Q: What surface does this nanobody cover on its target, bat Prostate and testis expressed 1?

Target: MDRSLLRGLPVLFCCFRVLSGSFLDREYADSVQCTMCHIKFPGQKCTKGRGICFATTEEACTVGTIVKSDGTPWLTFMGCLKNCANVNNIKWSIYFVNFQCCRSHHFCNEQI

Starting binder: EVQLVESGGGLVQAGGSLRLSCVASGITVEESFLAWYRQPPGNERDWVATIIMEYLFYADSVKGRFTVSRDNAKNTLYLQMNSLEPEDTATYYCWDTFNSIWGQGTLVTVSS

The predicted pose of the binder on its target:
């Protein structure tokens, strides 16, 4: 079942969601733009891997924080993560890792 | 001394597949924060994918086509590249975030 393309919109995928009462155009509702950053140090801008990713319906925007053994934050990373869940204090080697997830609005992970 | 050595690059037809390897020494890939980057001819290095713990992050341009994995016994990180396109032509680099170390790179050329 094909959907019509909406003219004048920059949405290229599934843009054919012409809904003569059958379907809603859910392109933006099912896709959230997220801030992407491979590595960010505390108090600084993204050092490497700055960009944007589009979270699928199975993904969310995330912020991961690596915390040293003395409790100080060391590294932050951001992106689109499948099956993202809010989790704190995951032990990893001599570090702890925290994940925060959101899908509430575009770039919701930028200010976590 | 930390070293990363990439291999597996070569010439491949569009639609083809390659698997790149990054053999590490001086670190353990299981407890490292590793990434793949690529540098297209005449361009800057672009982030491709990151692995931390069991979590994987991909640039949108490669999501669904590229897969990162590791073999802890061989201390090796892999990049499986499927459905290759001419714009995937680049030198591919392995990057160790914690030590800020690059490998020497391996060239992938995708012909039309």
């Amino acid at each position: 079942m094909d959907r019509s393309l909406l003219r004048g919109l920059p949405v290229l995928f599934c843009c054919f969601r012409v809904l003569s009462g059958s379907f809603l155009d859910r392109e933006y509702a099912d896709s959230v733009q997220c801030t992407m950053c491979h590595i960010k140090f505390p108090g600084q801008k993204c050092t490497k891997g700055r960009g944007i990713c589009f979270a699928t319906t199975e993904e969310a925007c995330t912020v991961g924080t690596i915390v040293k053994s003395d409790g100080t934050p060391w590294l932050t990373f951001m992106g689109c993560l499948k099956n993202c869940a809010n989790v704190n204090n995951i032990k990893w080697s001599i570090y702890f890792v925290n994940f925060q997830c959101c899908r509430s609005h575009h770039f919701c992970n930028e200010q976590i | 001394e930390v070293q990363l050595v990439e291999s597996g690059g070569g010439l491949v037809q569009a639609g083809g597949s390659l698997r790149l390897s990054c053999v590490a020494s001086g670190i353990t890939v299981e407890e490292s924060f590793l990434a793949w980057y690529r540098q297209p001819p005449g361009n800057e290095r672009d982030w491709v994918a990151t692995i931390i713990m069991e979590y994987l992050f991909y640039a949108d341009s490669v999501k669904g086509r590229f897969t990162v994995s590791r073999d802890n016994a061989k201390n090796t990180l892999y990049l499986q590249m499927n459905s290759l396109e001419p714009e995937d032509t680049a030198t591919y680099y392995c990057w160790d975030t914690f030590n800020s170390i690059w490998g020497q790179g391996t060239l992938v050329t995708v012909s039309s």

A: Mostly strands, with a hydrophobic patch around the target's I66, F77 and W92 and polar residues at H38, K48 and E59. Numbering runs sequentially along each chain, without an antibody scheme. Every structure and binding effect here is a model's plausible estimate, not a measurement.

Q: The starting binder is the first template. Its CDR1 residue F33 packs against the target's H38, I66, L75 and F77. Does the swap F33M reduce binding?

A: No, predicted binding holds, and the template stays. M33 keeps only F77, while the hydrogen bond to target H38 passes from binder T97 to T50. A flexible hydrophobic side chain apparently suffices.

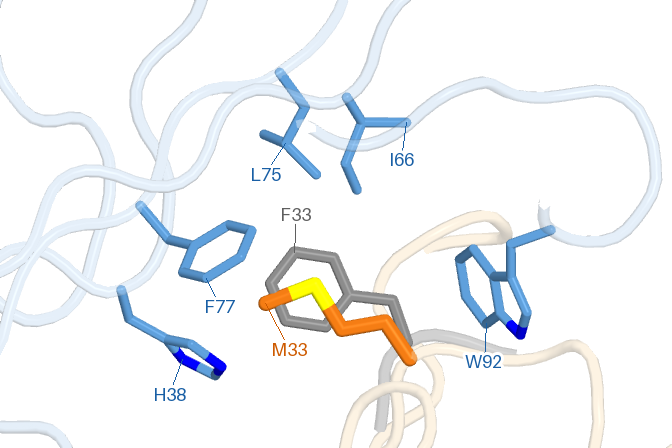
F33M near target H38, I66, L75 and F77, with the old side chain gray, the new orange and target residues blue. Each close-up shows one of several predicted models, with close polar atoms joined by dashes; the text goes by what most predictions agree on, which may be fewer bonds.

Q: Binder A35 grazes target H38. Would F33S/A35H hurt the grip?

A: Yes, predicted binding weakens sharply, with no reliable pose. Serine may leave the hydrophobic patch uncovered, or histidine may crowd H38.

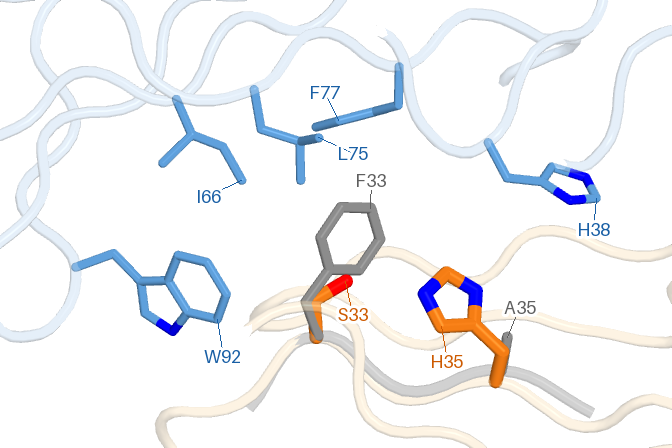
F33S/A35H near target H38, I66 and F77.

Q: In CDR3, F98 lies against target I66, W74, W92 and Y95. Does F98L render the binder less effective?

A: No, it is predicted to be about equally effective, and the template stays. Leucine still reaches both tryptophans, so a ring seems optional.

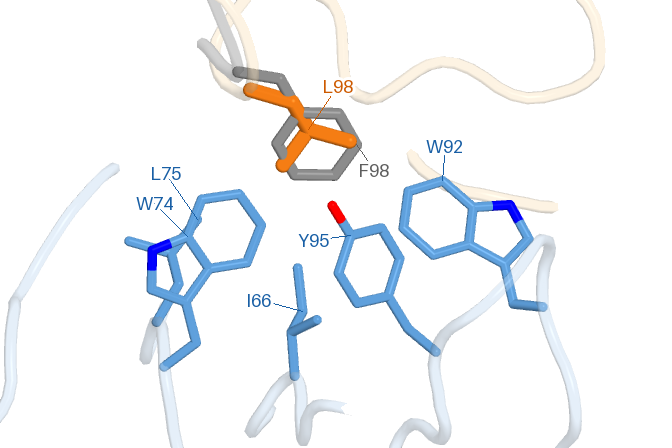
F98L near target W74, W92 and Y95.

Q: In CDR2, I52 contacts target I66, F77 and W92; Y55 contacts L81 and F99; and F57 spans T62, F77 and G79 to L81. Framework-adjacent W95 meets target K48. Does I52G/Y55F/F57G/W95F reduce binding?

A: Yes, predicted binding falls steeply, and no convincing pose emerges. The glycines remove two hydrophobic side chains, a likely cause, though four swaps change together.

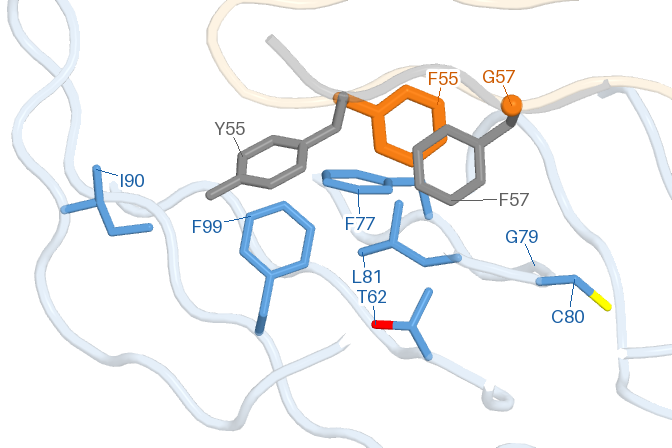
Y55F/F57G laid onto the template's pose, near target F77, L81 and F99.

Q: Would F33M/I52F/Y55F/F98L, all at hydrophobic contacts, hurt the grip?

A: Yes, the modelled grip is far weaker, with no dependable placement. F33M and F98L are each tolerated alone, which casts suspicion on I52F, Y55F or the combination.

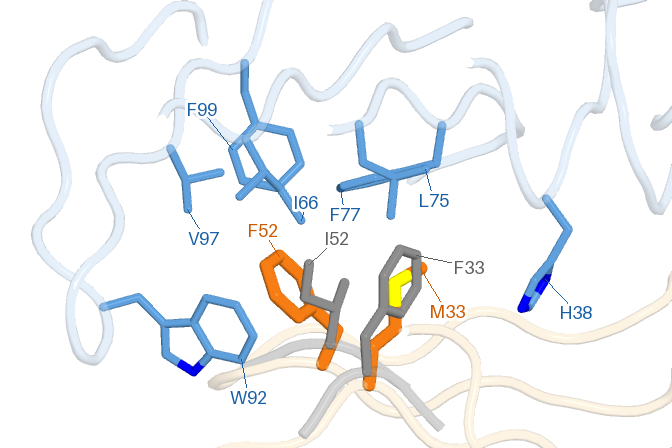
I52F and F33M near target I66, F77 and W92.

Q: Binder M53 rests on target I90, W92 and V97. Does F33T/A35Y/M53L/W95D render the binder less effective?

A: Yes, less effective in the prediction, and it docks differently. T33 hydrogen-bonds to target N98, Y35 meets P73, L53 meets N89, and D95 has no stable partner. Losing two aromatics may undermine the original fit.

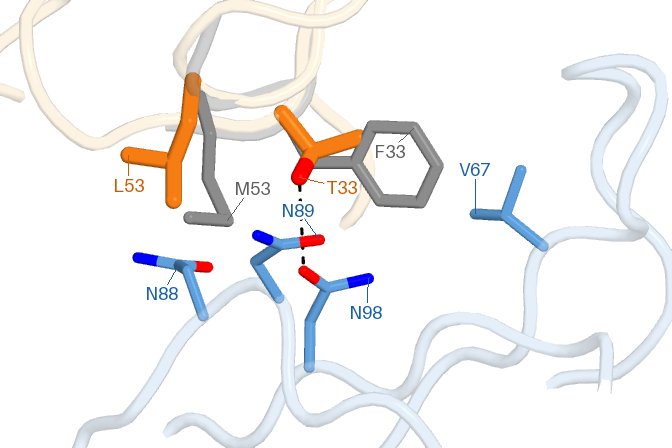
F33T and M53L near target N89 and N98, with the old binder overlaid on the variant's pose.

Q: Binder E31 brushes target W92 and S93, and W95 leans on K48. Does E31D/W95F reduce binding?

A: No, it increases predicted binding, and this design becomes the template. D31 settles against S93, and F95 reaches H38 as well as K48. The smaller side chains may fit more snugly, though neither is tested alone.

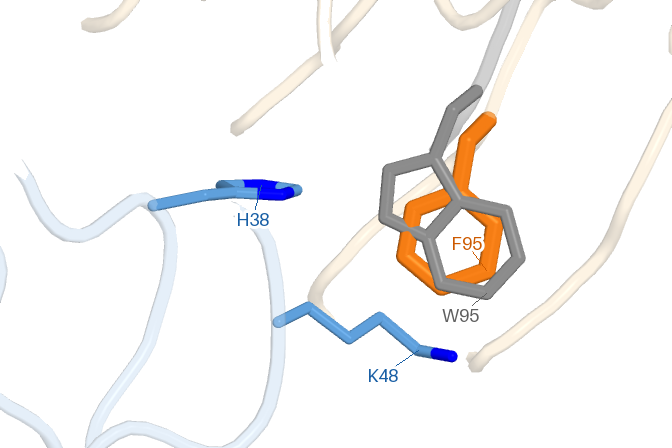
W95F near target H38 and K48.

Q: With D31 on target S93 and Y55 on L81 and F99, would D31I/Y55F hurt the grip?

A: Yes, predicted binding weakens greatly, leaving no trustworthy pose. Every design with Y55F so far fares badly, so the hydroxyl may matter, but no listed hydrogen bond explains this, and isoleucine may also suit the polar S93 poorly.

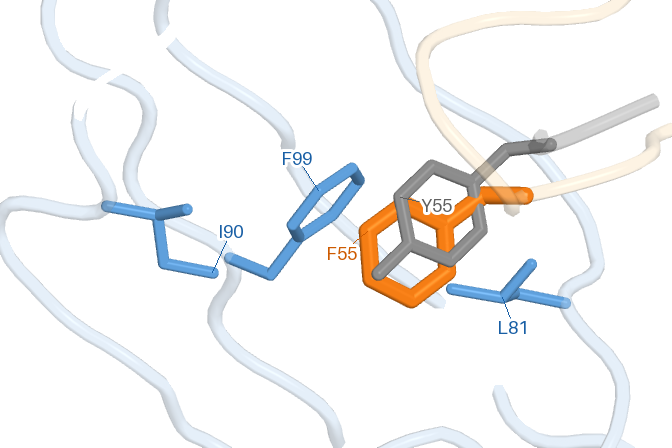
Y55F near target L81, I90 and F99.

Q: Binder T50 skims target H38, while F33, I52 and M53 cover the hydrophobic patch. Does F33L/T50L/I52M/M53N render the binder less effective?

A: Yes, far less effective by prediction. L50 packs against target H38 and F77, and M52 extends to V97 and F99, but L33 makes only glancing contact and N53 keeps just W92. The added contacts apparently cannot offset the looser packing at 33 and 53.

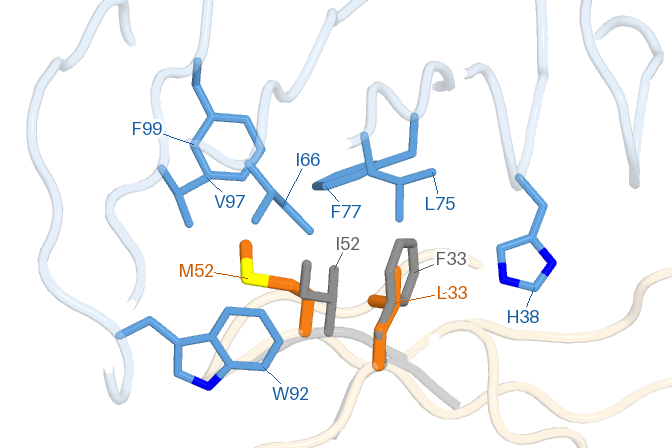
I52M and F33L near target I66, F77, W92 and F99.

Q: I52 sits among target I66, F77 and W92. Does I52F alone reduce binding?

A: Yes, it reduces predicted binding. The ring gains F99 but loses I66, while binder M53 leaves target V97 and binder F57 leaves G79. The extra bulk probably displaces its neighbours.

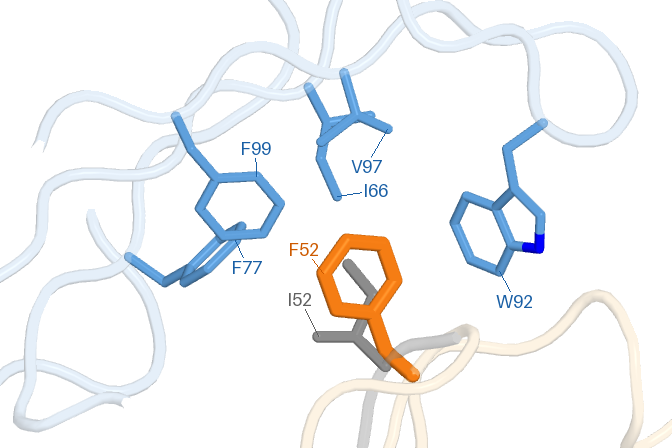
I52F near target I66, F77, W92 and F99.

Q: CDR2's L56 hardly reaches target C80. Would L56G hurt the grip?

A: No, it is expected to improve it, and this design becomes the template. G56 has no lasting contact, but binder E30 gains a backbone hydrogen bond to target W92, and binder K63 bonds to the backbone of target F54. Binder F57 loses G79. Glycine may let the loop settle differently.

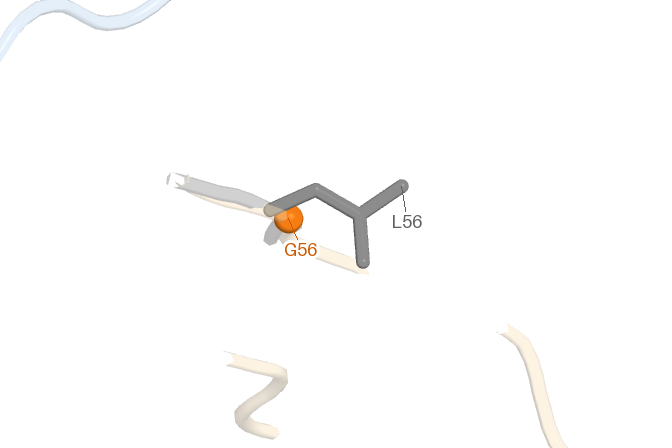
L56G, with no target residue close enough to draw.

Q: E30 has that bond to target W92, F33 and I52 cover the patch, and F95 touches H38 and K48. Does E30R/F33L/I52V/F95H render the binder less effective?

A: Yes, less effective as modelled. R30 keeps the backbone bond, but L33 shifts to target I39 and W92, V52 loses I66, and H95 has no consistent contact. Thinner hydrophobic packing is a plausible cause.

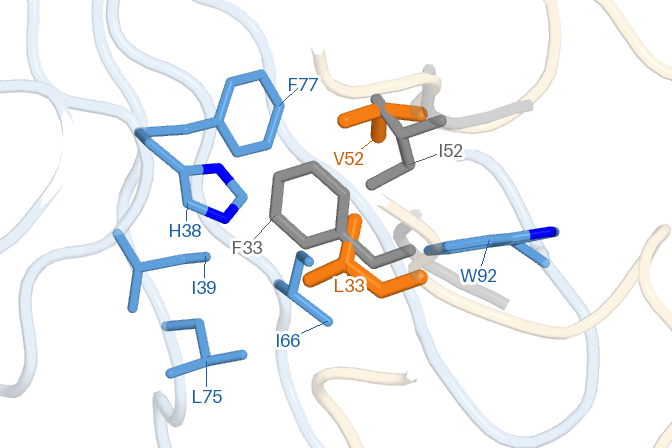
F33L and I52V near target I39, I66, F77 and W92.

Q: Binder T97 hydrogen-bonds to target H38 and touches I39. Does D31T/F33Q/Y55Q/T97Q, which also alters the contacts with S93, F77 and L81, reduce binding?

A: Yes, predicted binding drops heavily, with no credible pose. Glutamines at 33 and 55 probably match their hydrophobic partners poorly.

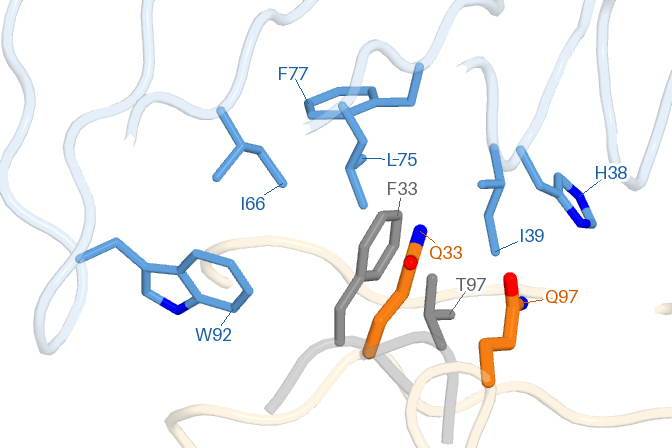
F33Q and T97Q near target H38, I39 and F77.

Q: Binder S32 lightly touches target W92, and Y58 lightly touches M36. Would S32R/F33W/Y58R/F98L hurt the grip?

A: Yes, the computed grip is much weaker, and the model cannot place the binder with confidence. Tryptophan may be too large at 33, or the arginines may be unwelcome beside hydrophobic residues.

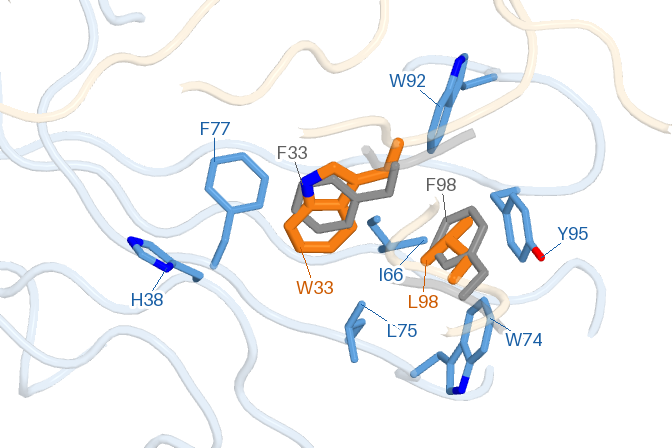
F33W and F98L near target W74, F77 and W92.

Q: Binder N99 has no regular partner, while D31 meets target S93, M53 meets I90, W92 and V97, and F95 meets H38 and K48. Does D31E/M53A/F95W/N99R render the binder less effective?

A: Yes, it is predicted to be far less effective. E31 gains a backbone bond to target Y95, but A53 keeps only W92, W95 keeps only K48, and R99 finds nothing. Binder F33 also loses H38 and F77. Shortening M53 and undoing the earlier D31/F95 pair may both cost.

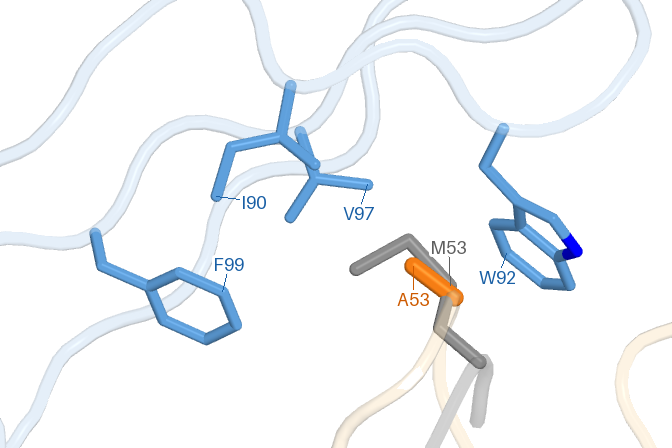
M53A near target I90, W92 and V97.

Q: F33 and F98 both touch target I66, among others. Does F33M/F98L reduce binding?

A: No, predicted binding holds, and the template stays. M33 rests on target L75 and F77, and L98 on W74 and W92. Each apparently keeps enough hydrophobic contact without I66.

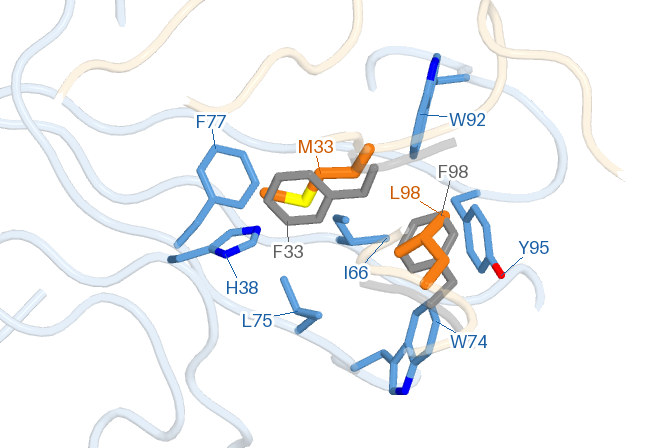
F33M/F98L near target W74, L75, F77 and W92.

Q: E30 bonds to target W92 through the backbone, and G56 has no steady partner. Would E30Y/F33M/G56L/F98L hurt the grip?

A: No, it would improve the predicted grip, and this design becomes the template. Y30 keeps the bond and also packs against W92. M33 holds target L75 and F77, L98 holds W74, W92 and Y95, and L56 grazes C80 and L81. Since F33M/F98L is neutral and G56L reverses a helpful swap, the tyrosine is the likeliest contributor, though it is never isolated.

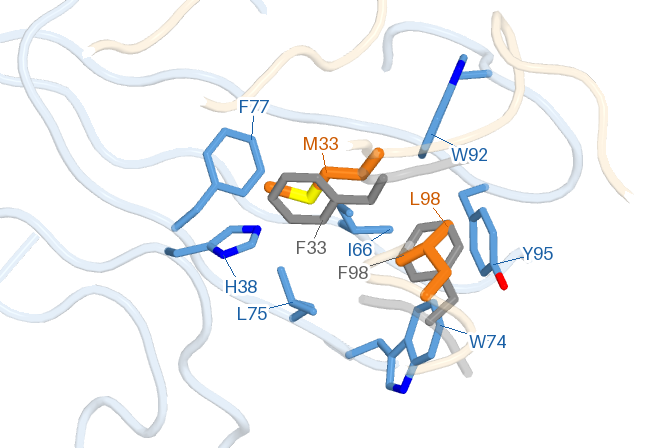
F98L and F33M near target W74, F77, W92 and Y95.

Q: Which design is best overall?

A: That last one, predicted to bind far better than the start, with a confidently modelled interface. It carries E30Y/E31D/F33M/W95F/F98L, with leucine restored at 56.

Final binder: EVQLVESGGGLVQAGGSLRLSCVASGITVYDSMLAWYRQPPGNERDWVATIIMEYLFYADSVKGRFTVSRDNAKNTLYLQMNSLEPEDTATYYCFDTLNSIWGQGTLVTVSS

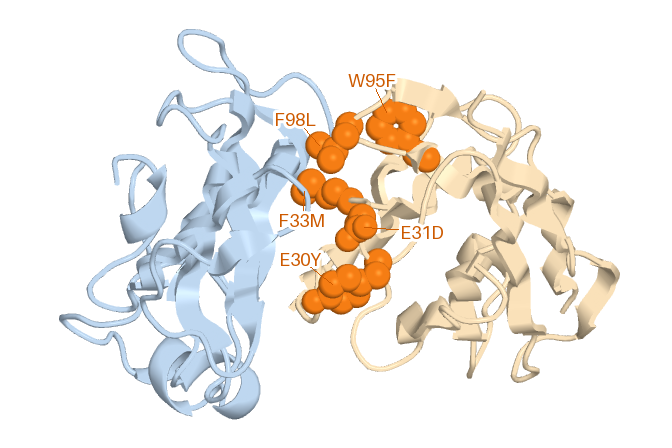
The final complex, with the target pale blue, the binder pale orange and side chains that differ from the start as orange spheres.

Q: What does this target want from a binder?

A: The predictions favor hydrophobic cover over the target's F77, L81 and W92. On the binder, that means I52, M53, Y55 and F57, with phenylalanine or methionine at 33 and phenylalanine or leucine at 98. The best design adds Y30 against target W92, D31 by S93, and F95 against H38 and K48. It retains binder Y37, W47 and T97 around target H38, D60 against the F54 backbone, and the salt bridge from binder K63 to target E59.

The predictions disfavor phenylalanine at 52. On weaker evidence, from combined swaps, they also argue against polar residues or tryptophan at 33, shrinking 52, 53 or 57, replacing Y55, and histidine or aspartate at 95.